Our target is a DUF1801 domain-containing protein from an unclassified Devosia, and the sequence we use may be just one domain of it.

Target sequence: MSAASNVKLLSGDNPQIPKGVGNAPVASYIAAVPGWKHGIVRAVDELVVSTIPGVKKAVKWNTPLYGLDGSTWFLSMHCFKTYVRLTFFNGTELDPLPEKSSKVPGVRYHDIGEAQGIDTDRLTAWIKQAVLLPGESCEKDHDGEARPGRCQRADRHAYRKPWRLARRNPRPHPGLDQASRSGRRRRVEMG

Starting nanobody: EVQLVESGGGLVRAGGSLRLSCAASLRSSTLVIRIMGWFRQDPGKEREFVAAIFLLSGSTSYPDSVKGRFTISKDNARNAVYLQMNNLKPEDTAVYYCAVGAVDLNTGGVPAYWGQGTQVTVSS

The site combines helical residues, including the target's Val131 and Leu132, with loops carrying its Leu68, Leu133, Pro134, Tyr159 and Trp163. Numbering runs sequentially along each chain, not by an antibody scheme. Every structure and outcome we discuss is computed, and none is measured. All substitutions are in the binder, and each round is compared with the running best, initially the starting nanobody.

## Round 1: G37Y+V103I

We begin with Gly37 in CDR1, which grazes the target's Trp163, and Val103 in CDR3, which rests against the target's Leu68 and Leu132. The variant is predicted to bind much more weakly. It has no reliable placement on the target. Both substitutions add bulk, so crowding is plausible, but we cannot say which is responsible.

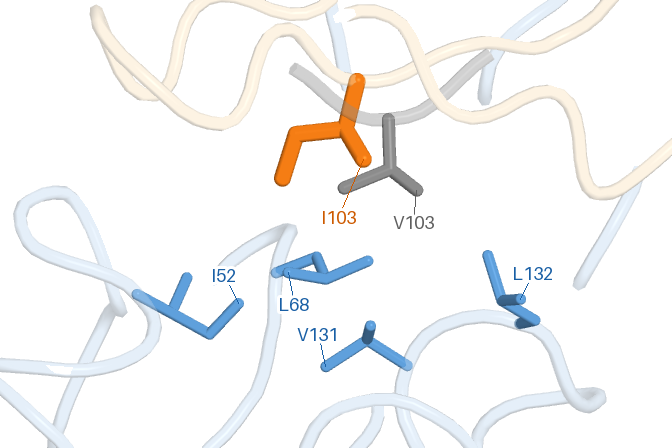
V103I laid onto the earlier pose near the target's Leu68 and Leu132, with the old side chain gray, the new one orange and target residues blue. Dashes in these pictures mark polar contacts in a single prediction; the text counts only contacts that most of the models share.

## Round 2: R34L+S59G

Arg34 in CDR1 hydrogen-bonds to the target's backbone at Val131 and Leu133 and lies against its Leu132, while Ser59 in CDR2 has no lasting contact. Predicted affinity falls sharply, and no trustworthy pose emerges. A leucine side chain cannot donate those hydrogen bonds, though the glycine may also loosen CDR2.

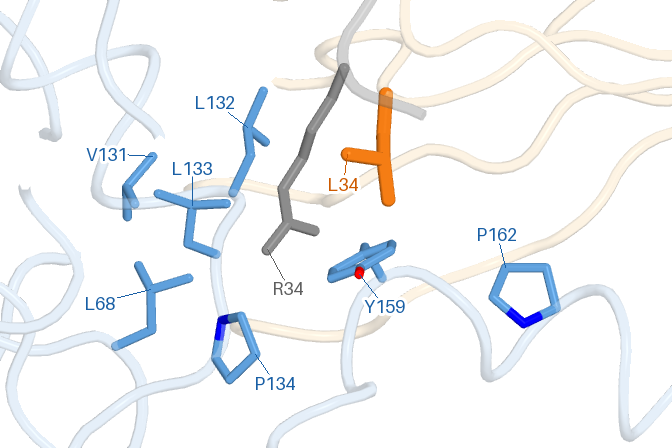
R34L beside the target's Val131, Leu132 and Leu133.

## Round 3: S57R+T107K

Ser57 in CDR2 touches the target's Glu93, and Thr107 in CDR3 makes a backbone-to-backbone hydrogen bond with the target's Gly54. The calculation strongly disfavors this pair. Arginine beside glutamate could in principle form a salt bridge, but without a dependable pose, contacts cannot explain the result.

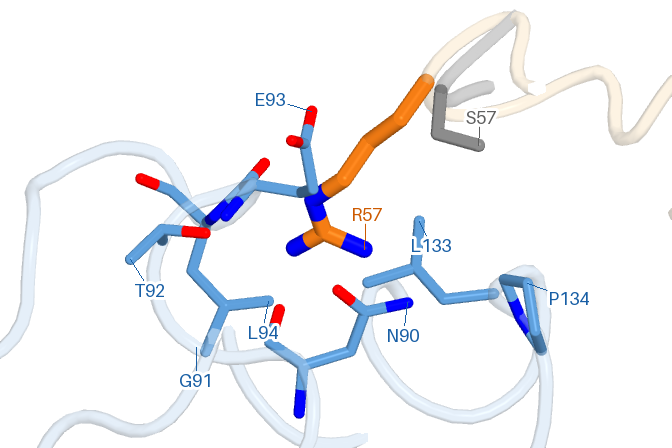
S57R laid onto the earlier pose near the target's Glu93.

## Round 4: A112E

Ala112 in CDR3 only brushes the target's Trp163 and Met190. With glutamate here, predicted affinity is essentially unchanged, so the starting design stays. The binder moves, and its Glu112 meets the target's Pro162 and Trp163. Extra contact, you see, need not bring a gain.

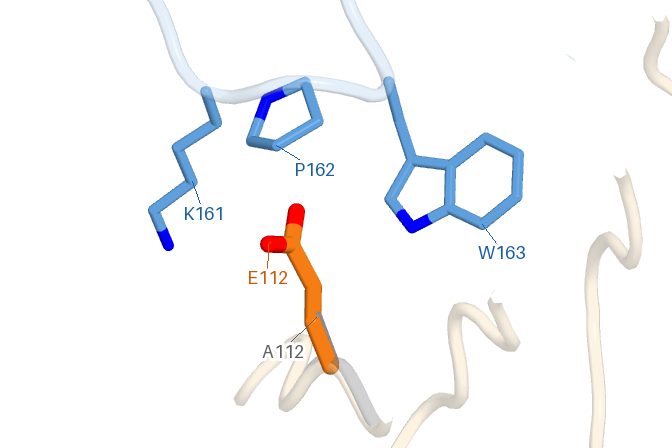
A112E near the target's Pro162 and Trp163, with the old binder laid onto the new pose.

## Round 5: S59Q+G101K

Ser59 in CDR2 has no regular partner, and Gly101 in CDR3 skims the target's Trp163. This variant is predicted to bind more tightly and becomes the running best.

In an adjusted pose, Gln59 reaches the target's Pro134, and Lys101 lies against its Trp163. The binder's Phe39 gains the target's Lys161 and Pro162, and the binder's Ala112 forms a backbone hydrogen bond with the target's Ala166. The longer side chains probably fill unused space, and lysine suits an aromatic neighbor, but neither substitution can take the credit alone.

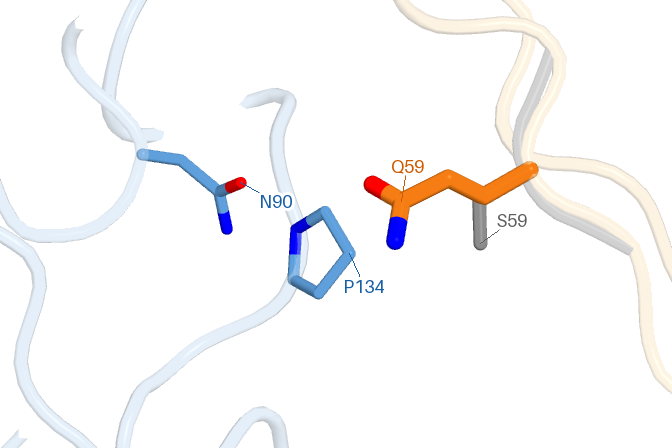
S59Q near the target's Asn90 and Pro134, with the old binder laid onto the new pose.

## Round 6: R34Y+Y113R

Arg34 still holds the target's backbone at Val131 and Leu133, and Tyr113 in CDR3 touches the target's Ala166. Predicted affinity falls a long way. Tyr34 keeps contact with the target's Leu132 but lacks the hydrogen bonds, and Arg113 finds no stable partner. As the binder shifts, its Phe39 and Val103 lose contacts too. Either substitution could contribute.

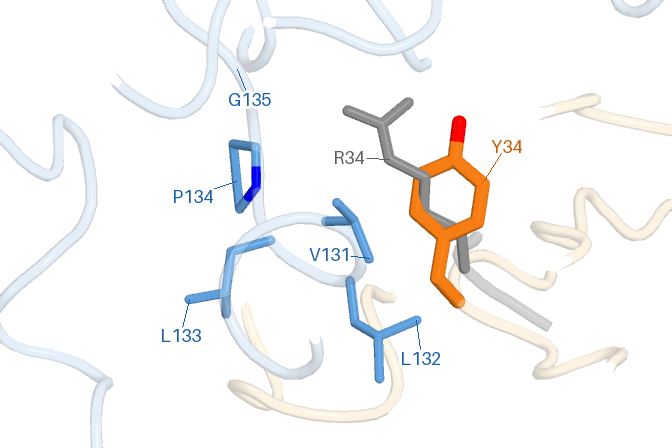
R34Y beside the target's Val131, Leu132 and Leu133.

## Round 7: S57T

Now we add a single methyl group to Ser57, the CDR2 residue against the target's Glu93. The design is predicted to bind far more weakly. Thr57 keeps that contact, but the binder moves, and its Phe39, Phe49 and Gln59 lose the target's Lys161, Tyr159 and Pro134, respectively. Perhaps this spot tolerates nothing larger than serine, which would also fit round 3.

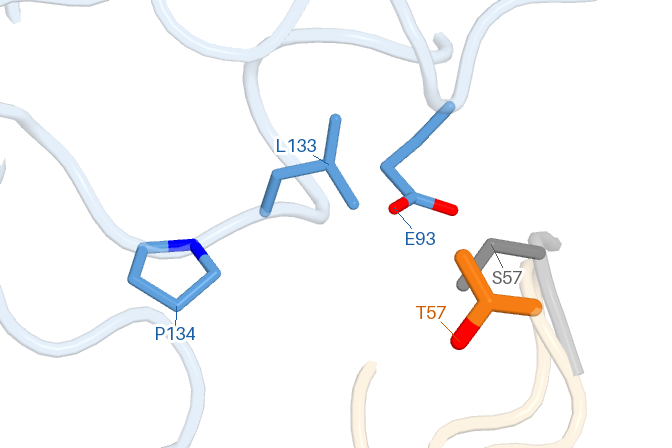
S57T near the target's Glu93, Leu133 and Pro134.

## Round 8: S61D

In the running best, Ser61 of CDR2 touches and hydrogen-bonds to the target's Tyr159. Aspartate is disfavored by the calculation. Yet in the altered pose, Asp61 keeps those interactions and adds a hydrogen bond to the target's His157 and a salt bridge to its Arg160. The contacts do not explain the loss, although stripping water from a charge can be costly.

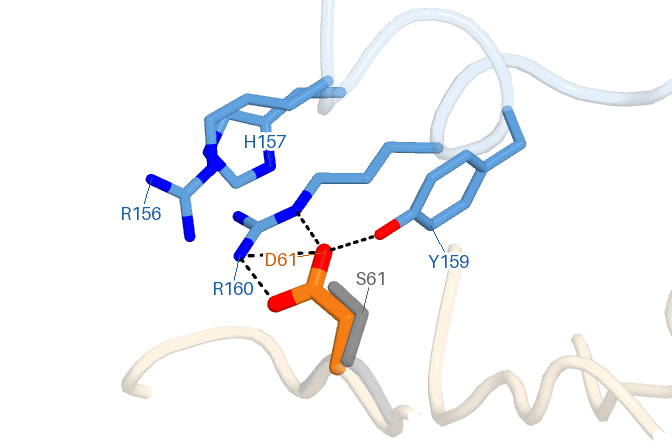
S61D among the target's His157, Tyr159 and Arg160.

## Round 9: L105Y

Leu105 in CDR3 sits just within reach of the target's Thr51, Ile52, Pro53 and Val131. Predicted affinity rises, and we carry the tyrosine forward.

Tyr105 settles against the target's Ile52 and Lys128 and hydrogen-bonds to the backbone of that lysine. With the accompanying shift, the binder's Arg34 gains the target's Leu68, while the binder's Val103 trades Leu68 for Val131. Tyrosine probably suits this spot because it offers both a broad nonpolar ring and a hydrogen-bonding tip.

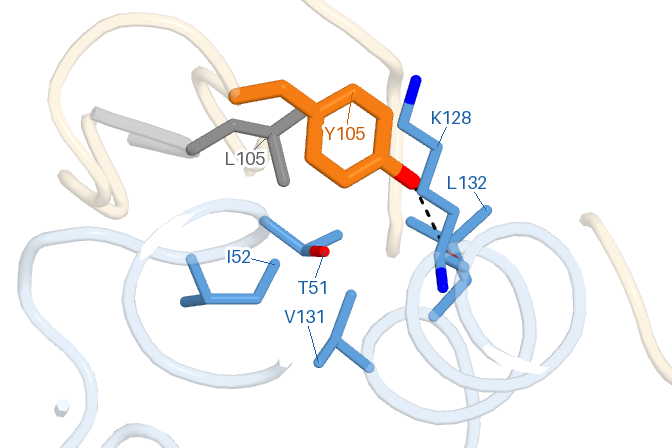
L105Y near the target's Ile52, Lys128 and Val131.

## Round 10: R34P

Arg34 in CDR1 now touches the target's Leu68 and Leu132 while keeping its hydrogen bonds. With proline, the binder is predicted to bind much more weakly, and no credible complex appears. Proline cannot donate hydrogen bonds and restricts the backbone, so it may both remove an anchor and distort the loop.

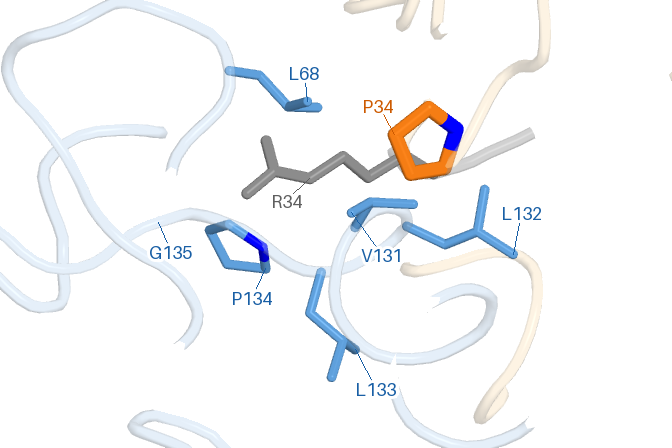
R34P near the target's Leu68, Val131, Leu132 and Leu133.

## Round 11: I35L+L56S

Ile35 in CDR1 contacts the target's Tyr159 and Trp163, and Leu56 in CDR2 covers the target's Gln129, Leu132 and Leu133. Predicted affinity falls. Leu35 keeps both aromatic partners, but Ser56 hardly reaches the leucines, and the repositioned binder loses the hydrogen bond from its Ser61 to the target's Tyr159. Lost hydrophobic cover is a likely cause, though the pair is not separated.

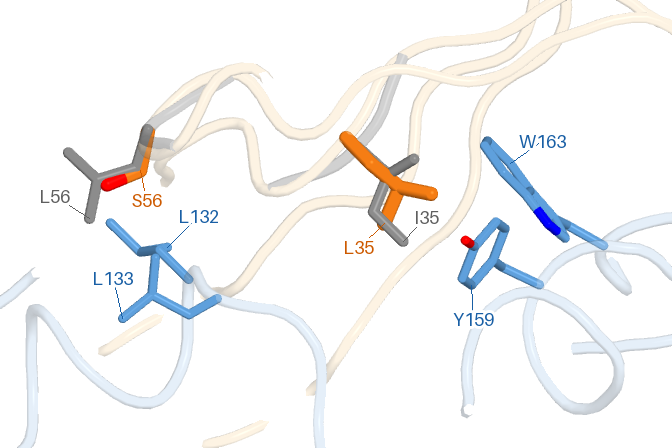
I35L+L56S near the target's Leu132, Leu133, Tyr159 and Trp163, with the old binder laid onto the new pose.

## Round 12: I35S+A112E

Ile35 in CDR1 and Ala112 in CDR3 both lie against the target's Trp163, and Ile35 also meets its Tyr159. The calculation favors the pair, giving us a new running best.

Ser35 keeps the tryptophan contact, while Glu112 only grazes it. The binder resettles: its Ala52 meets the target's Trp163 and its Gln59 hydrogen-bonds to the target's Asn90, although its Phe39 and Phe49 give up some contacts. Serine may make room for this fit. A112E alone made little difference earlier, but on another background, so the credit stays shared.

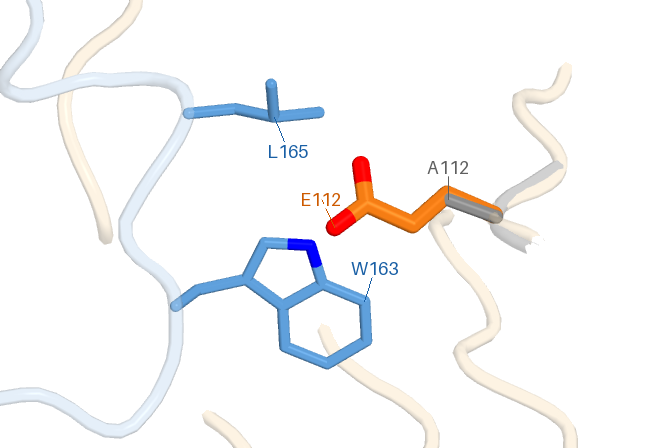
A112E near the target's Trp163 and Leu165, with the old binder laid onto the new pose.

## Round 13: R34Y+T107V

Arg34 in CDR1 retains its hydrogen bonds and leucine contacts, while Thr107 in CDR3 now just skims the target's Pro53 and Gly54. This pair is strongly disfavored by the calculation. Tyr34 touches the target's Leu68 and Leu132 without the hydrogen bonds, and Val107 stays peripheral. The binder shifts, and its Leu56 and Val103 slip off the target's Leu132. The echo of round 6 suggests tyrosine, without isolating it.

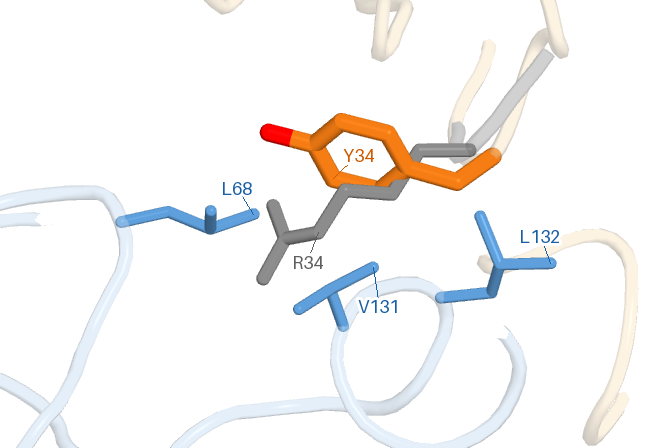
R34Y near the target's Leu68, Val131 and Leu132, with the old binder laid onto the new pose.

## Round 14: R34H

Here histidine alone replaces Arg34, the CDR1 link to the target's Val131 and Leu133 backbone. The variant is predicted to bind more weakly. In the new pose, His34 touches only the target's Leu132, and the binder's Val103 loses the target's Val131. Histidine can donate hydrogen bonds, but it is probably too short to make these.

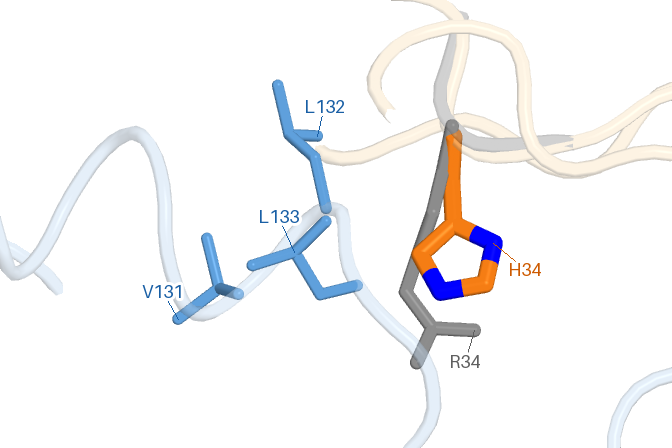
R34H near the target's Val131, Leu132 and Leu133, with the old binder laid onto the new pose.

## Round 15: F54I+K101A

Phe54 in CDR2 rests on the target's Leu133 and Pro134, and Lys101 in CDR3 on the target's Trp163. Predicted affinity falls steeply, with no convincing pose to inspect. Both substitutions shrink side chains at the interface, so lost packing at either could be the reason.

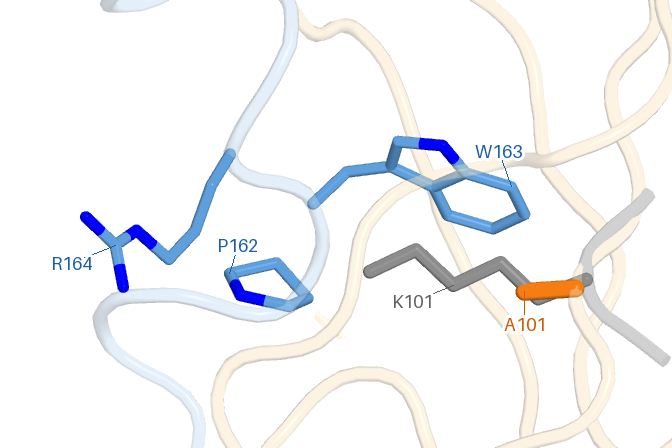
K101A laid onto the earlier pose near the target's Pro162 and Trp163.

## Round 16: R34K+L56I

Arg34 in CDR1 grips the target's backbone beside Leu132, and Leu56 in CDR2 spans the target's Gln129, Leu132 and Leu133. The design is predicted to bind far more weakly.

Lys34 preserves the backbone hydrogen bonds but loses the target's Leu68, and Ile56 loses the target's Gln129. As the binder moves, its Lys101 gains a hydrogen bond to the target's Pro162 backbone, while its Gln59 loses the one to the target's Asn90. Keeping the hydrogen bonds at position 34 is therefore no guarantee, and the shape of either side chain may matter.

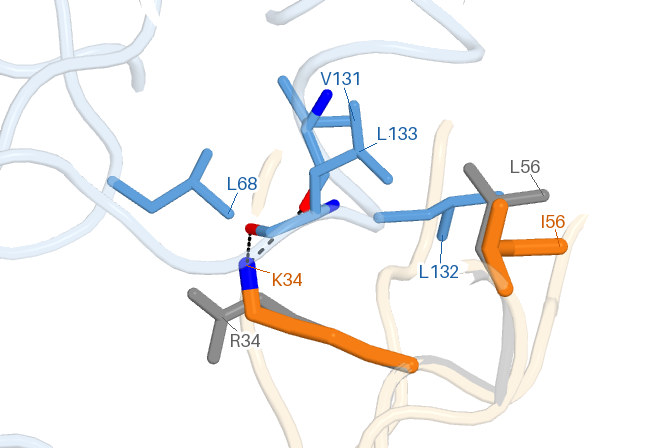
R34K+L56I near the target's Leu68, Val131, Leu132 and Leu133, with the old binder laid onto the new pose.

## What this target wants

The best design overall comes from round 12 and carries I35S+S59Q+G101K+L105Y+A112E. It is predicted to bind far more tightly than the start, with a confidently modelled interface.

Final nanobody: EVQLVESGGGLVRAGGSLRLSCAASLRSSTLVIRSMGWFRQDPGKEREFVAAIFLLSGQTSYPDSVKGRFTISKDNARNAVYLQMNNLKPEDTAVYYCAVKAVDYNTGGVPEYWGQGTQVTVSS

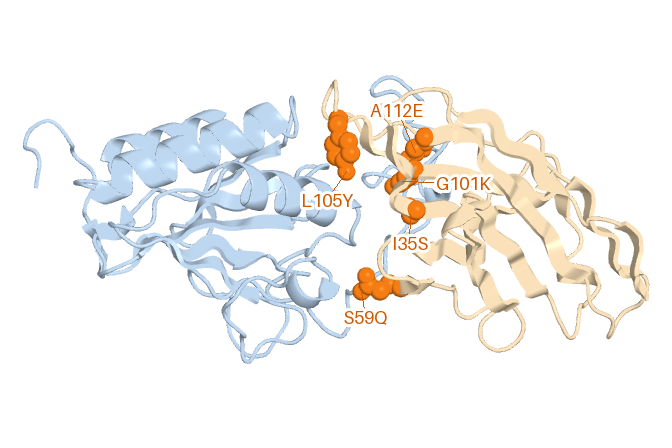
The whole final complex, with the target pale blue, the binder pale orange and side chains that differ from the start as orange spheres.

The predictions favor hydrophobic cover over the target's Leu68 and its stretch from Val131 to Pro134, supplied by the binder's Val32, Phe54, Leu56, Val103 and Val110. The binder's Arg34 anchors that patch through hydrogen bonds to the target's backbone, and every variant replacing it is disfavored. Nearby, they favor tyrosine at binder position 105, against the target's Ile52 and Lys128.

Around the target's Trp163, they favor a cradle of small residues, the binder's Ser35, Ala52 and Ala99, together with its aromatic Phe39 and long Lys101. In CDR2, they favor neutral polar side chains: Gln59 reaching the target's Asn90 and Tyr159, with serines at binder positions 57 and 61.

They argue against enlarging the binder's Ser57, placing aspartate at its position 61 or, less certainly, trimming its Phe54, Leu56 or Lys101. Even an added salt bridge or a single methyl group can lower predicted affinity, so judge each substitution by the fit of the whole interface.